User: The target is acylphosphatase from Planctomycetia.

Target sequence: MNMSEKIRVKAIYNGTVQGVGFRATTAMLAENAGVTGTVRNLPDGSVELVAEGWPGDVDAYLDRIAEQLRHRIDTVDLRRGPATDEFDRFRIAY

Starting nanobody, numbered sequentially along the chain: EVQLVESGGGLVQPGGSLRLSCTTSTSISNLAIMGWYRQAPGKQRELVASITSGGSIKYADSMKGRFTISRDNARNTVFLEMNNLTTEDTAVYYCNAYRQPTPNFYKNYWGQGTQVTVSS

Here is the predicted structure of the unmutated complex.
């Protein structure tokens, strides 16, 4: 990954992650974190997070999520790539 | 696969101290975050303390300097020193590890818990 370019991370959180304020917490942590993207519940009971920003900002954001929510997480599957710049802010999606 | 084994729980009088240990089946320098949670009857599991692989430490506000987390990398062990205990500290204490075995995957591990009872 070129560290001088914005990145995109797609994270699938598995565990006791729906109905526990997970999406709301991730959206609150995104405020002033330098990231754009979405968080949504998936039909299989997981939560999908998409975050774009500078690599340091995205990694710090993921670390803050883990600090607050890891007790609800069993596993996280990540995909990393270049940012698409398709988002103008961070939102909860449906 | 990571196994976590807690020890050091037990019965203690108010004002007393206990030291909990959590020994891991892998090097603790390879775990992203380790720490302690607790769960009292009828309450949600709550963070007590955590320590990252880089040595950063976090305590829940309610611990107010009464508890100290530390680690011994050579023995693959994380400790929780608990001082000035009250009956409100009565709970099952769980060791927790959050590990990134590959760049694209995190997994969370829990011990089976150790009971701490502060006599009423």
């Amino acid at each position: 990954m070129n560290m001088s370019e914005k990145i995109r991370v797609k994270a699938i959180y598995n565990g006791t992650v729906q109905g526990v304020g997970f999406r709301a917490t991730t959206a609150m942590l995104a405020e002033n974190a330098g990231v754009t993207g979405t968080v949504r519940n998936l039909p299989d009971g997981s939560v999908e997070l998409v975050a774009e920003g500078w690599p340091g900002d995205v990694d710090a954001y993921l670390d803050r999520i883990a600090e607050q929510l890891r007790h609800r997480i069993d596993t996280v599957d990540l995909r990393r790539g270049p940012a698409t710049d398709e988002f103008d802010r961070f939102r909860i999606a449906y | 696969e990571v196994q976590l084994v807690e020890s050091g729980g037990g019965l203690v009088q108010p004002g007393g101290s206990l030291r909990l240990s959590c020994t891991t089946s892998t090097s603790i320098s390879n775990l992203a975050i380790m720490g302690w949670y607790r769960q009292a009857p009828g309450k949600q599991r709550e963070l007590v303390a955590s320590i990252t692989s880089g040595g950063s430490i976090k305590y829940a506000d309610s611990m107010k300097g009464r508890f100290t987390i530390s680690r011994d990398n050579a023995r693959n062990t994380v400790f929780l020193e608990m001082n000035n205990l009250t009956t409100e500290d009565t709970a099952v204490y769980y060791c927790n590890a959050y590990r990134q075995p590959t760049p694209n995957f995190y997994k969370n591990y829990w011990g089976q818990g150790t009971q701490v009872t502060v006599s009423s």

Every structure and outcome here reflects a computational prediction of the interface, with nothing measured in a lab.

What does F105N do in the binder's CDR3?

Expert: Its predicted effect is strongly negative. Phe105 lies against the target's strand residues Thr75 and Asp77, and with Asn the complex has no reliable pose. A small amide probably cannot replace the ring's broad packing surface.

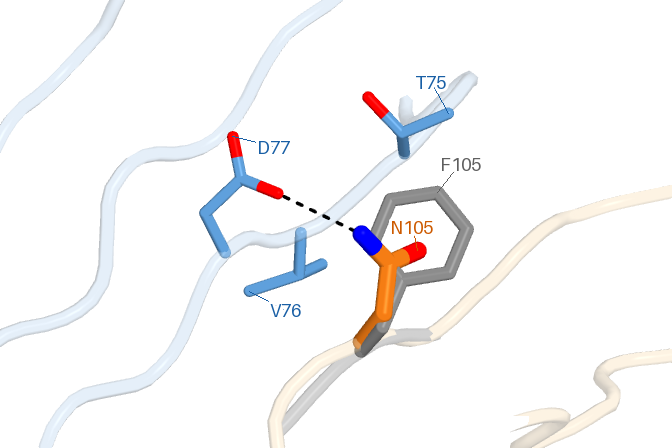
F105N beside target Thr75, Val76 and Asp77, with the old side chain gray, the new one orange and target residues blue. The close-ups each come from a single predicted structure, whose polar contacts are dashed; only those that persist from model to model count as bonds in the text.

User: What about I33N, in CDR1?

Expert: This is also strongly negative in the prediction. Ile33 rests against the target's helical Arg70, whereas Asn leaves the binding mode uncertain. Arginine's hydrocarbon stem may need a nonpolar partner here.

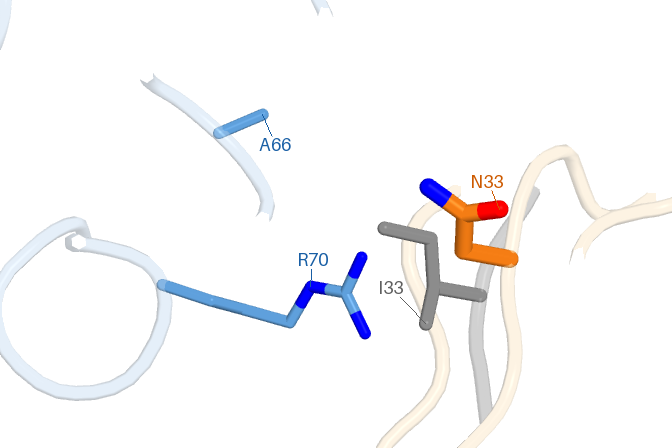
I33N with target Ala66 and Arg70.

User: How does N108S fare in CDR3?

Expert: The predicted effect is sharply negative. Asn108 hydrogen-bonds to the backbone of target Arg70 and Ile73, and both packs against Asp74 and pairs with it backbone to backbone. The Ser variant has no dependable pose, perhaps because its hydroxyl cannot reproduce the amide's bonds.

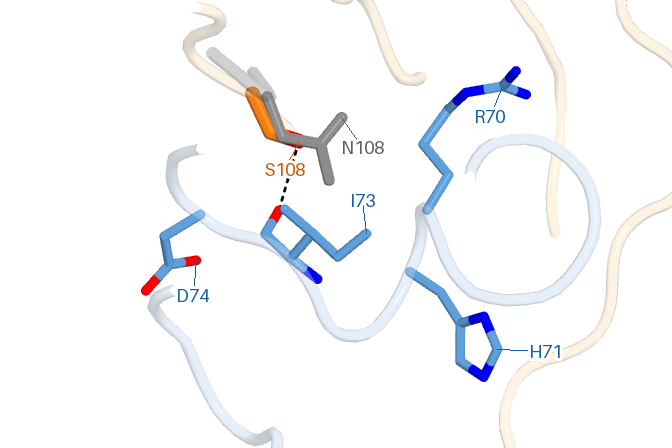
N108S with target Arg70, His71, Ile73 and Asp74.

User: And N108F?

Expert: Again the predicted effect is very negative, and the binder's placement is unresolved. Phe adds bulk but cannot make Asn108's side-chain hydrogen bonds. Together with Ser, this suggests the site needs precisely placed polar groups.

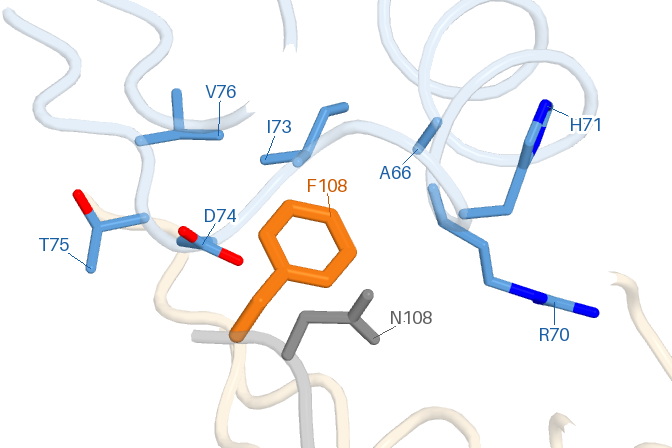
N108F with target Ala66, Arg70, His71 and Ile73 through Val76.

User: What happens with M34V, in CDR1?

Expert: The predicted effect is positive, and this becomes the parent sequence. Met34 only grazes target Arg70, and Val makes no consistent target contact, so contacts don't explain the gain. A β-branched residue might steady the binder beside Ile33.

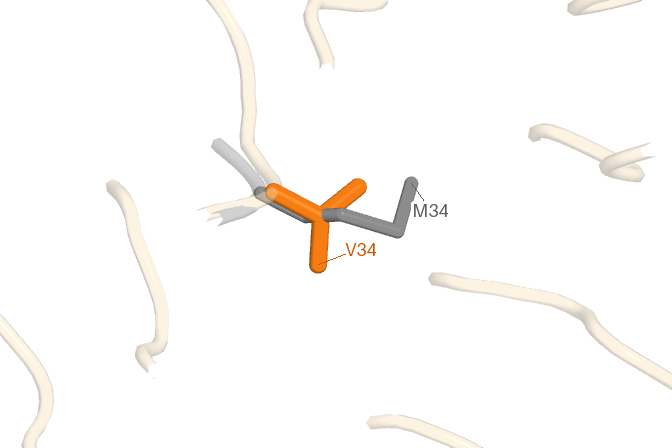
M34V, with no target residue near enough to draw.

User: What does Y106L do to that parent's CDR3?

Expert: It has a strongly negative predicted effect. Tyr106 pairs its backbone with target Val76 and packs against Val76 and Leu78. Leu yields no trustworthy pose, suggesting that hydrophobicity alone is insufficient on this nonpolar patch.

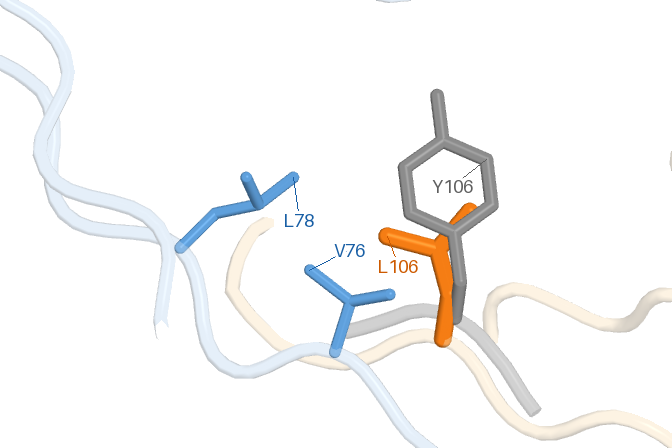
Y106L with target Val76 and Leu78.

User: How about I33Q?

Expert: The prediction is heavily negative. Ile33's packing on target Arg70 gives way to an undetermined pose. Gln reaches farther than Asn, yet extra length evidently does not make an amide suitable here.

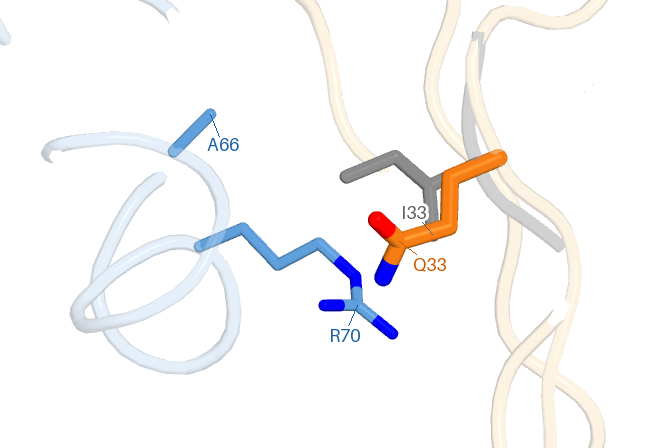
I33Q overlaid on the parent's pose, with target Ala66 and Arg70.

User: And L31I, in CDR1?

Expert: Its predicted effect is positive, so it joins M34V in the parent sequence. Neither Leu31 nor Ile31 touches the target consistently. Any benefit is presumably indirect, possibly through the loop's shape.

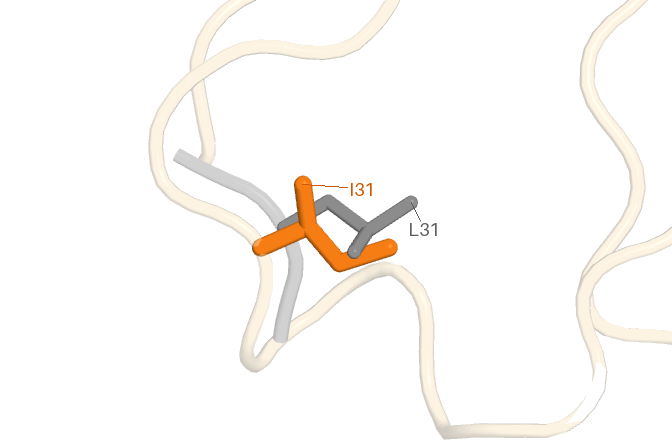
L31I, with no target residue within drawing range.

User: What comes of Y106K?

Expert: A large negative effect is predicted, with no convincing pose. Lys replaces the ring covering target Val76 and Leu78 with a flexible, charged chain, probably a poor match for those nonpolar residues.

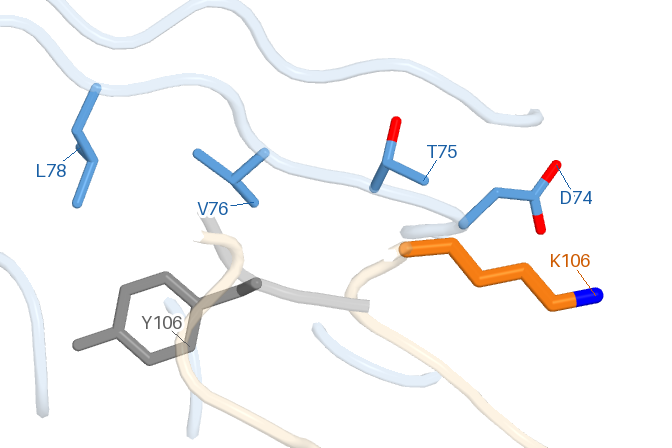
Y106K overlaid on the parent's pose, with target Asp74, Thr75, Val76 and Leu78.

User: What about F105Y?

Expert: The predicted effect is essentially neutral, and the parent keeps Phe. Tyr packs against target Thr75 and Asp77 just as Phe does, so the hydroxyl seems tolerated. A backbone hydrogen bond appears between binder Pro103 and target Arg80, without a net gain.

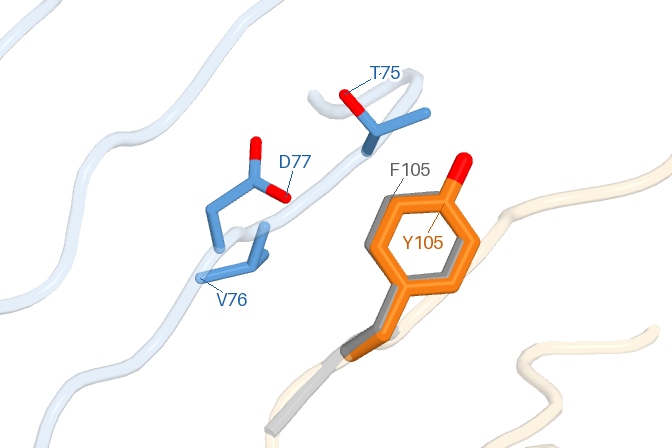
F105Y with target Thr75, Val76 and Asp77.

User: How does I33L turn out?

Expert: Strongly negative, by the prediction. In this parent, Ile33 packs against target Ala66 as well as Arg70, while Leu retains only Arg70. New hydrogen bonds from binder Tyr37 to Arg70 and binder Gln44 to target Arg72 do not compensate. With Asn, Gln and Leu all scoring poorly, Ile's particular shape appears to matter.

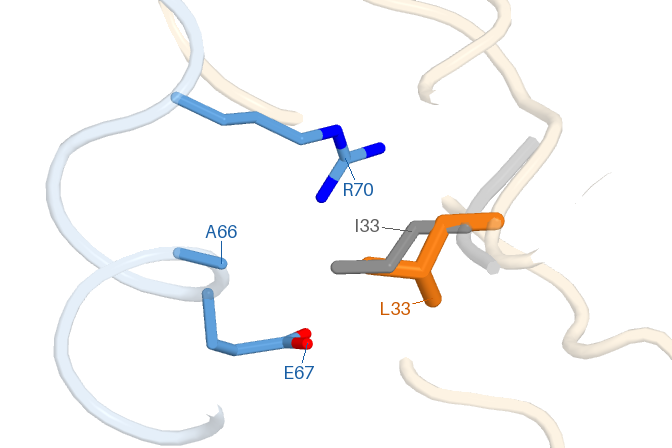
I33L with target Ala66, Glu67 and Arg70.

User: And F105S?

Expert: The predicted effect is steeply negative. Ser gives up the packing on target Thr75 and Asp77 and merely brushes Val76. Binder Asn104 also loses its packing against target Leu78, although binder Tyr37 gains a hydrogen bond to Arg70. The ring that Phe and Tyr share may help seat the neighboring loop residues too.

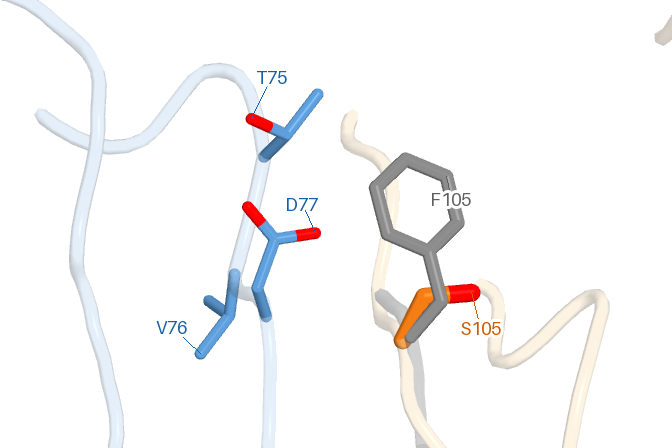
F105S with target Thr75, Val76 and Asp77.

User: What does Y98M do in CDR3?

Expert: Its effect is predicted to be strongly negative. Tyr98 lies against target Ala66 and Arg70, and Met leaves the complex without a credible pose. A flat, rigid ring likely supports arginine better than a flexible chain does.

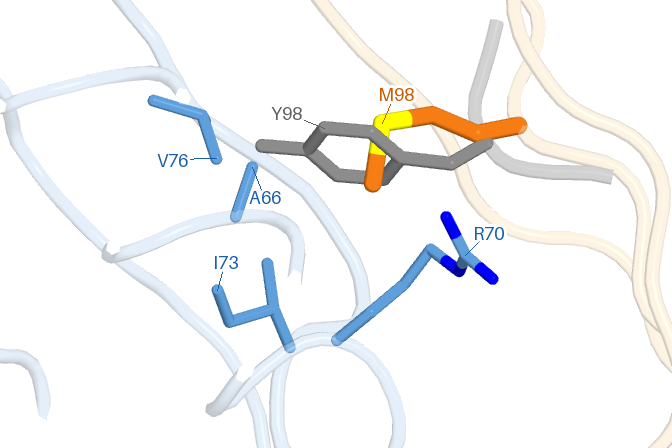
Y98M with target Ala66, Arg70, Ile73 and Val76.

User: What about Y106D?

Expert: This substitution is strongly negative in the prediction, and no clear pose emerges. Asp is short and charged, so it probably cannot cover target Val76 and Leu78 as Tyr106 does.

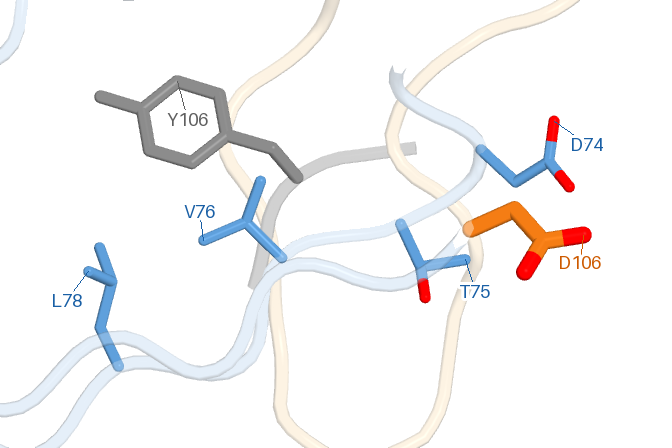
Y106D overlaid on the parent's pose, with target Asp74, Thr75, Val76 and Leu78.

User: How does P103S fare in CDR3?

Expert: The predicted effect is decidedly negative, by a wide margin. Pro103 only skims target Leu78 and Arg80, while Ser makes a backbone hydrogen bond to Arg80. The contacts don't account for the drop, but proline's rigidity may hold the loop in shape.

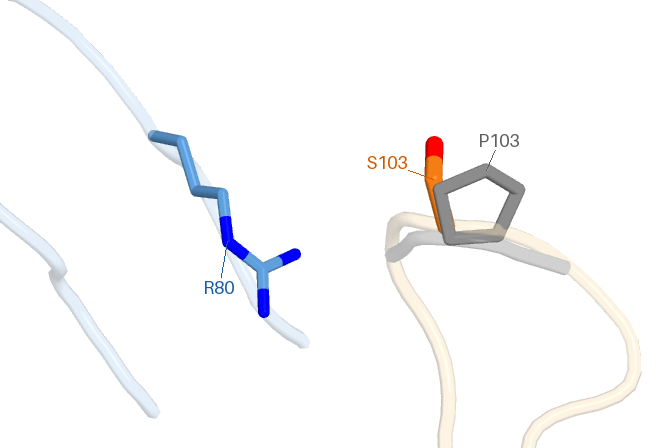
P103S with target Arg80.

User: And Y106T?

Expert: Here too the predicted effect is strongly negative. Thr preserves the backbone bond and packing with target Val76 but no longer reaches Leu78. Given the Leu, Lys and Asp results, a large ring spanning both residues seems important.

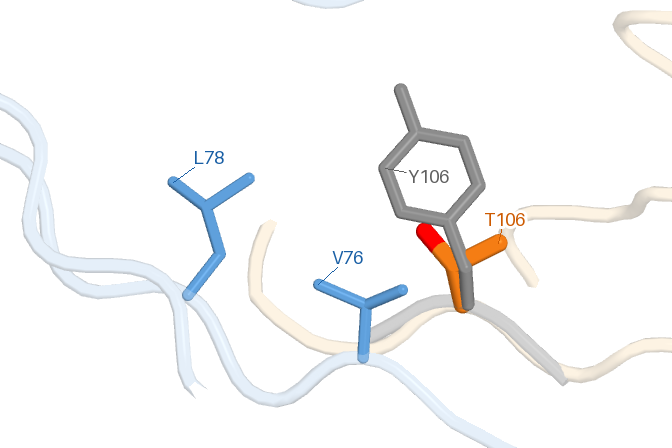
Y106T with target Val76 and Leu78.

User: Which design comes out best overall?

Expert: The starting nanobody with L31I+M34V. It is predicted to be far better than the start, though its modelled interface is only moderately confident.

Final sequence: EVQLVESGGGLVQPGGSLRLSCTTSTSISNIAIVGWYRQAPGKQRELVASITSGGSIKYADSMKGRFTISRDNARNTVFLEMNNLTTEDTAVYYCNAYRQPTPNFYKNYWGQGTQVTVSS

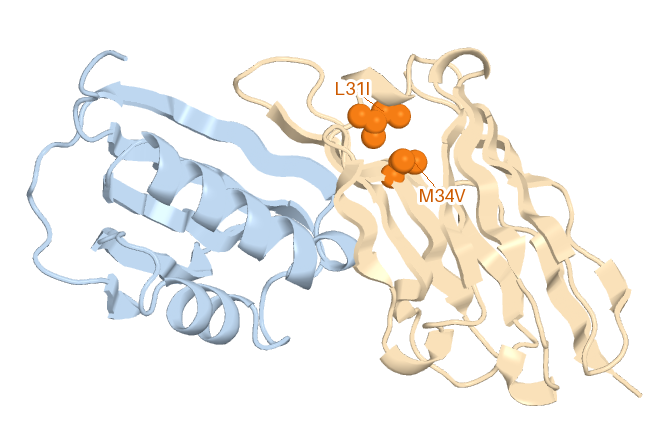
The whole final complex, with the target pale blue, the binder pale orange and side chains that differ from the start as orange spheres.

User: What does this target want from a binder?

Expert: The predictions favor a CDR3 that runs along the target's strand, with binder Asn104, Tyr106 and Asn108 pairing backbone to backbone with target Leu78, Val76 and Asp74. The preferred binder side chains are Phe or Tyr at 105 over Thr75 and Asp77, Tyr at 106 over Val76 and Leu78, and Asn at 108 for the backbone of Arg70 and Ile73.

At the target's helix, they favor binder Ile33 and Tyr98 against Ala66 and Arg70. Other modelled contacts go untested: binder Asn96 hydrogen-bonds to Arg70, Tyr37 packs against Arg70 and His71, Trp110 against His71, Lys58 against Glu67, and Lys107 against Thr75.

Away from the main contacts, the binder does best with Ile31, Val34 and Pro103. The predictions argue against removing the aromatic rings at 98, 105 and 106, replacing Ile33 or Asn108, or giving up packing or loop rigidity for an extra hydrogen bond.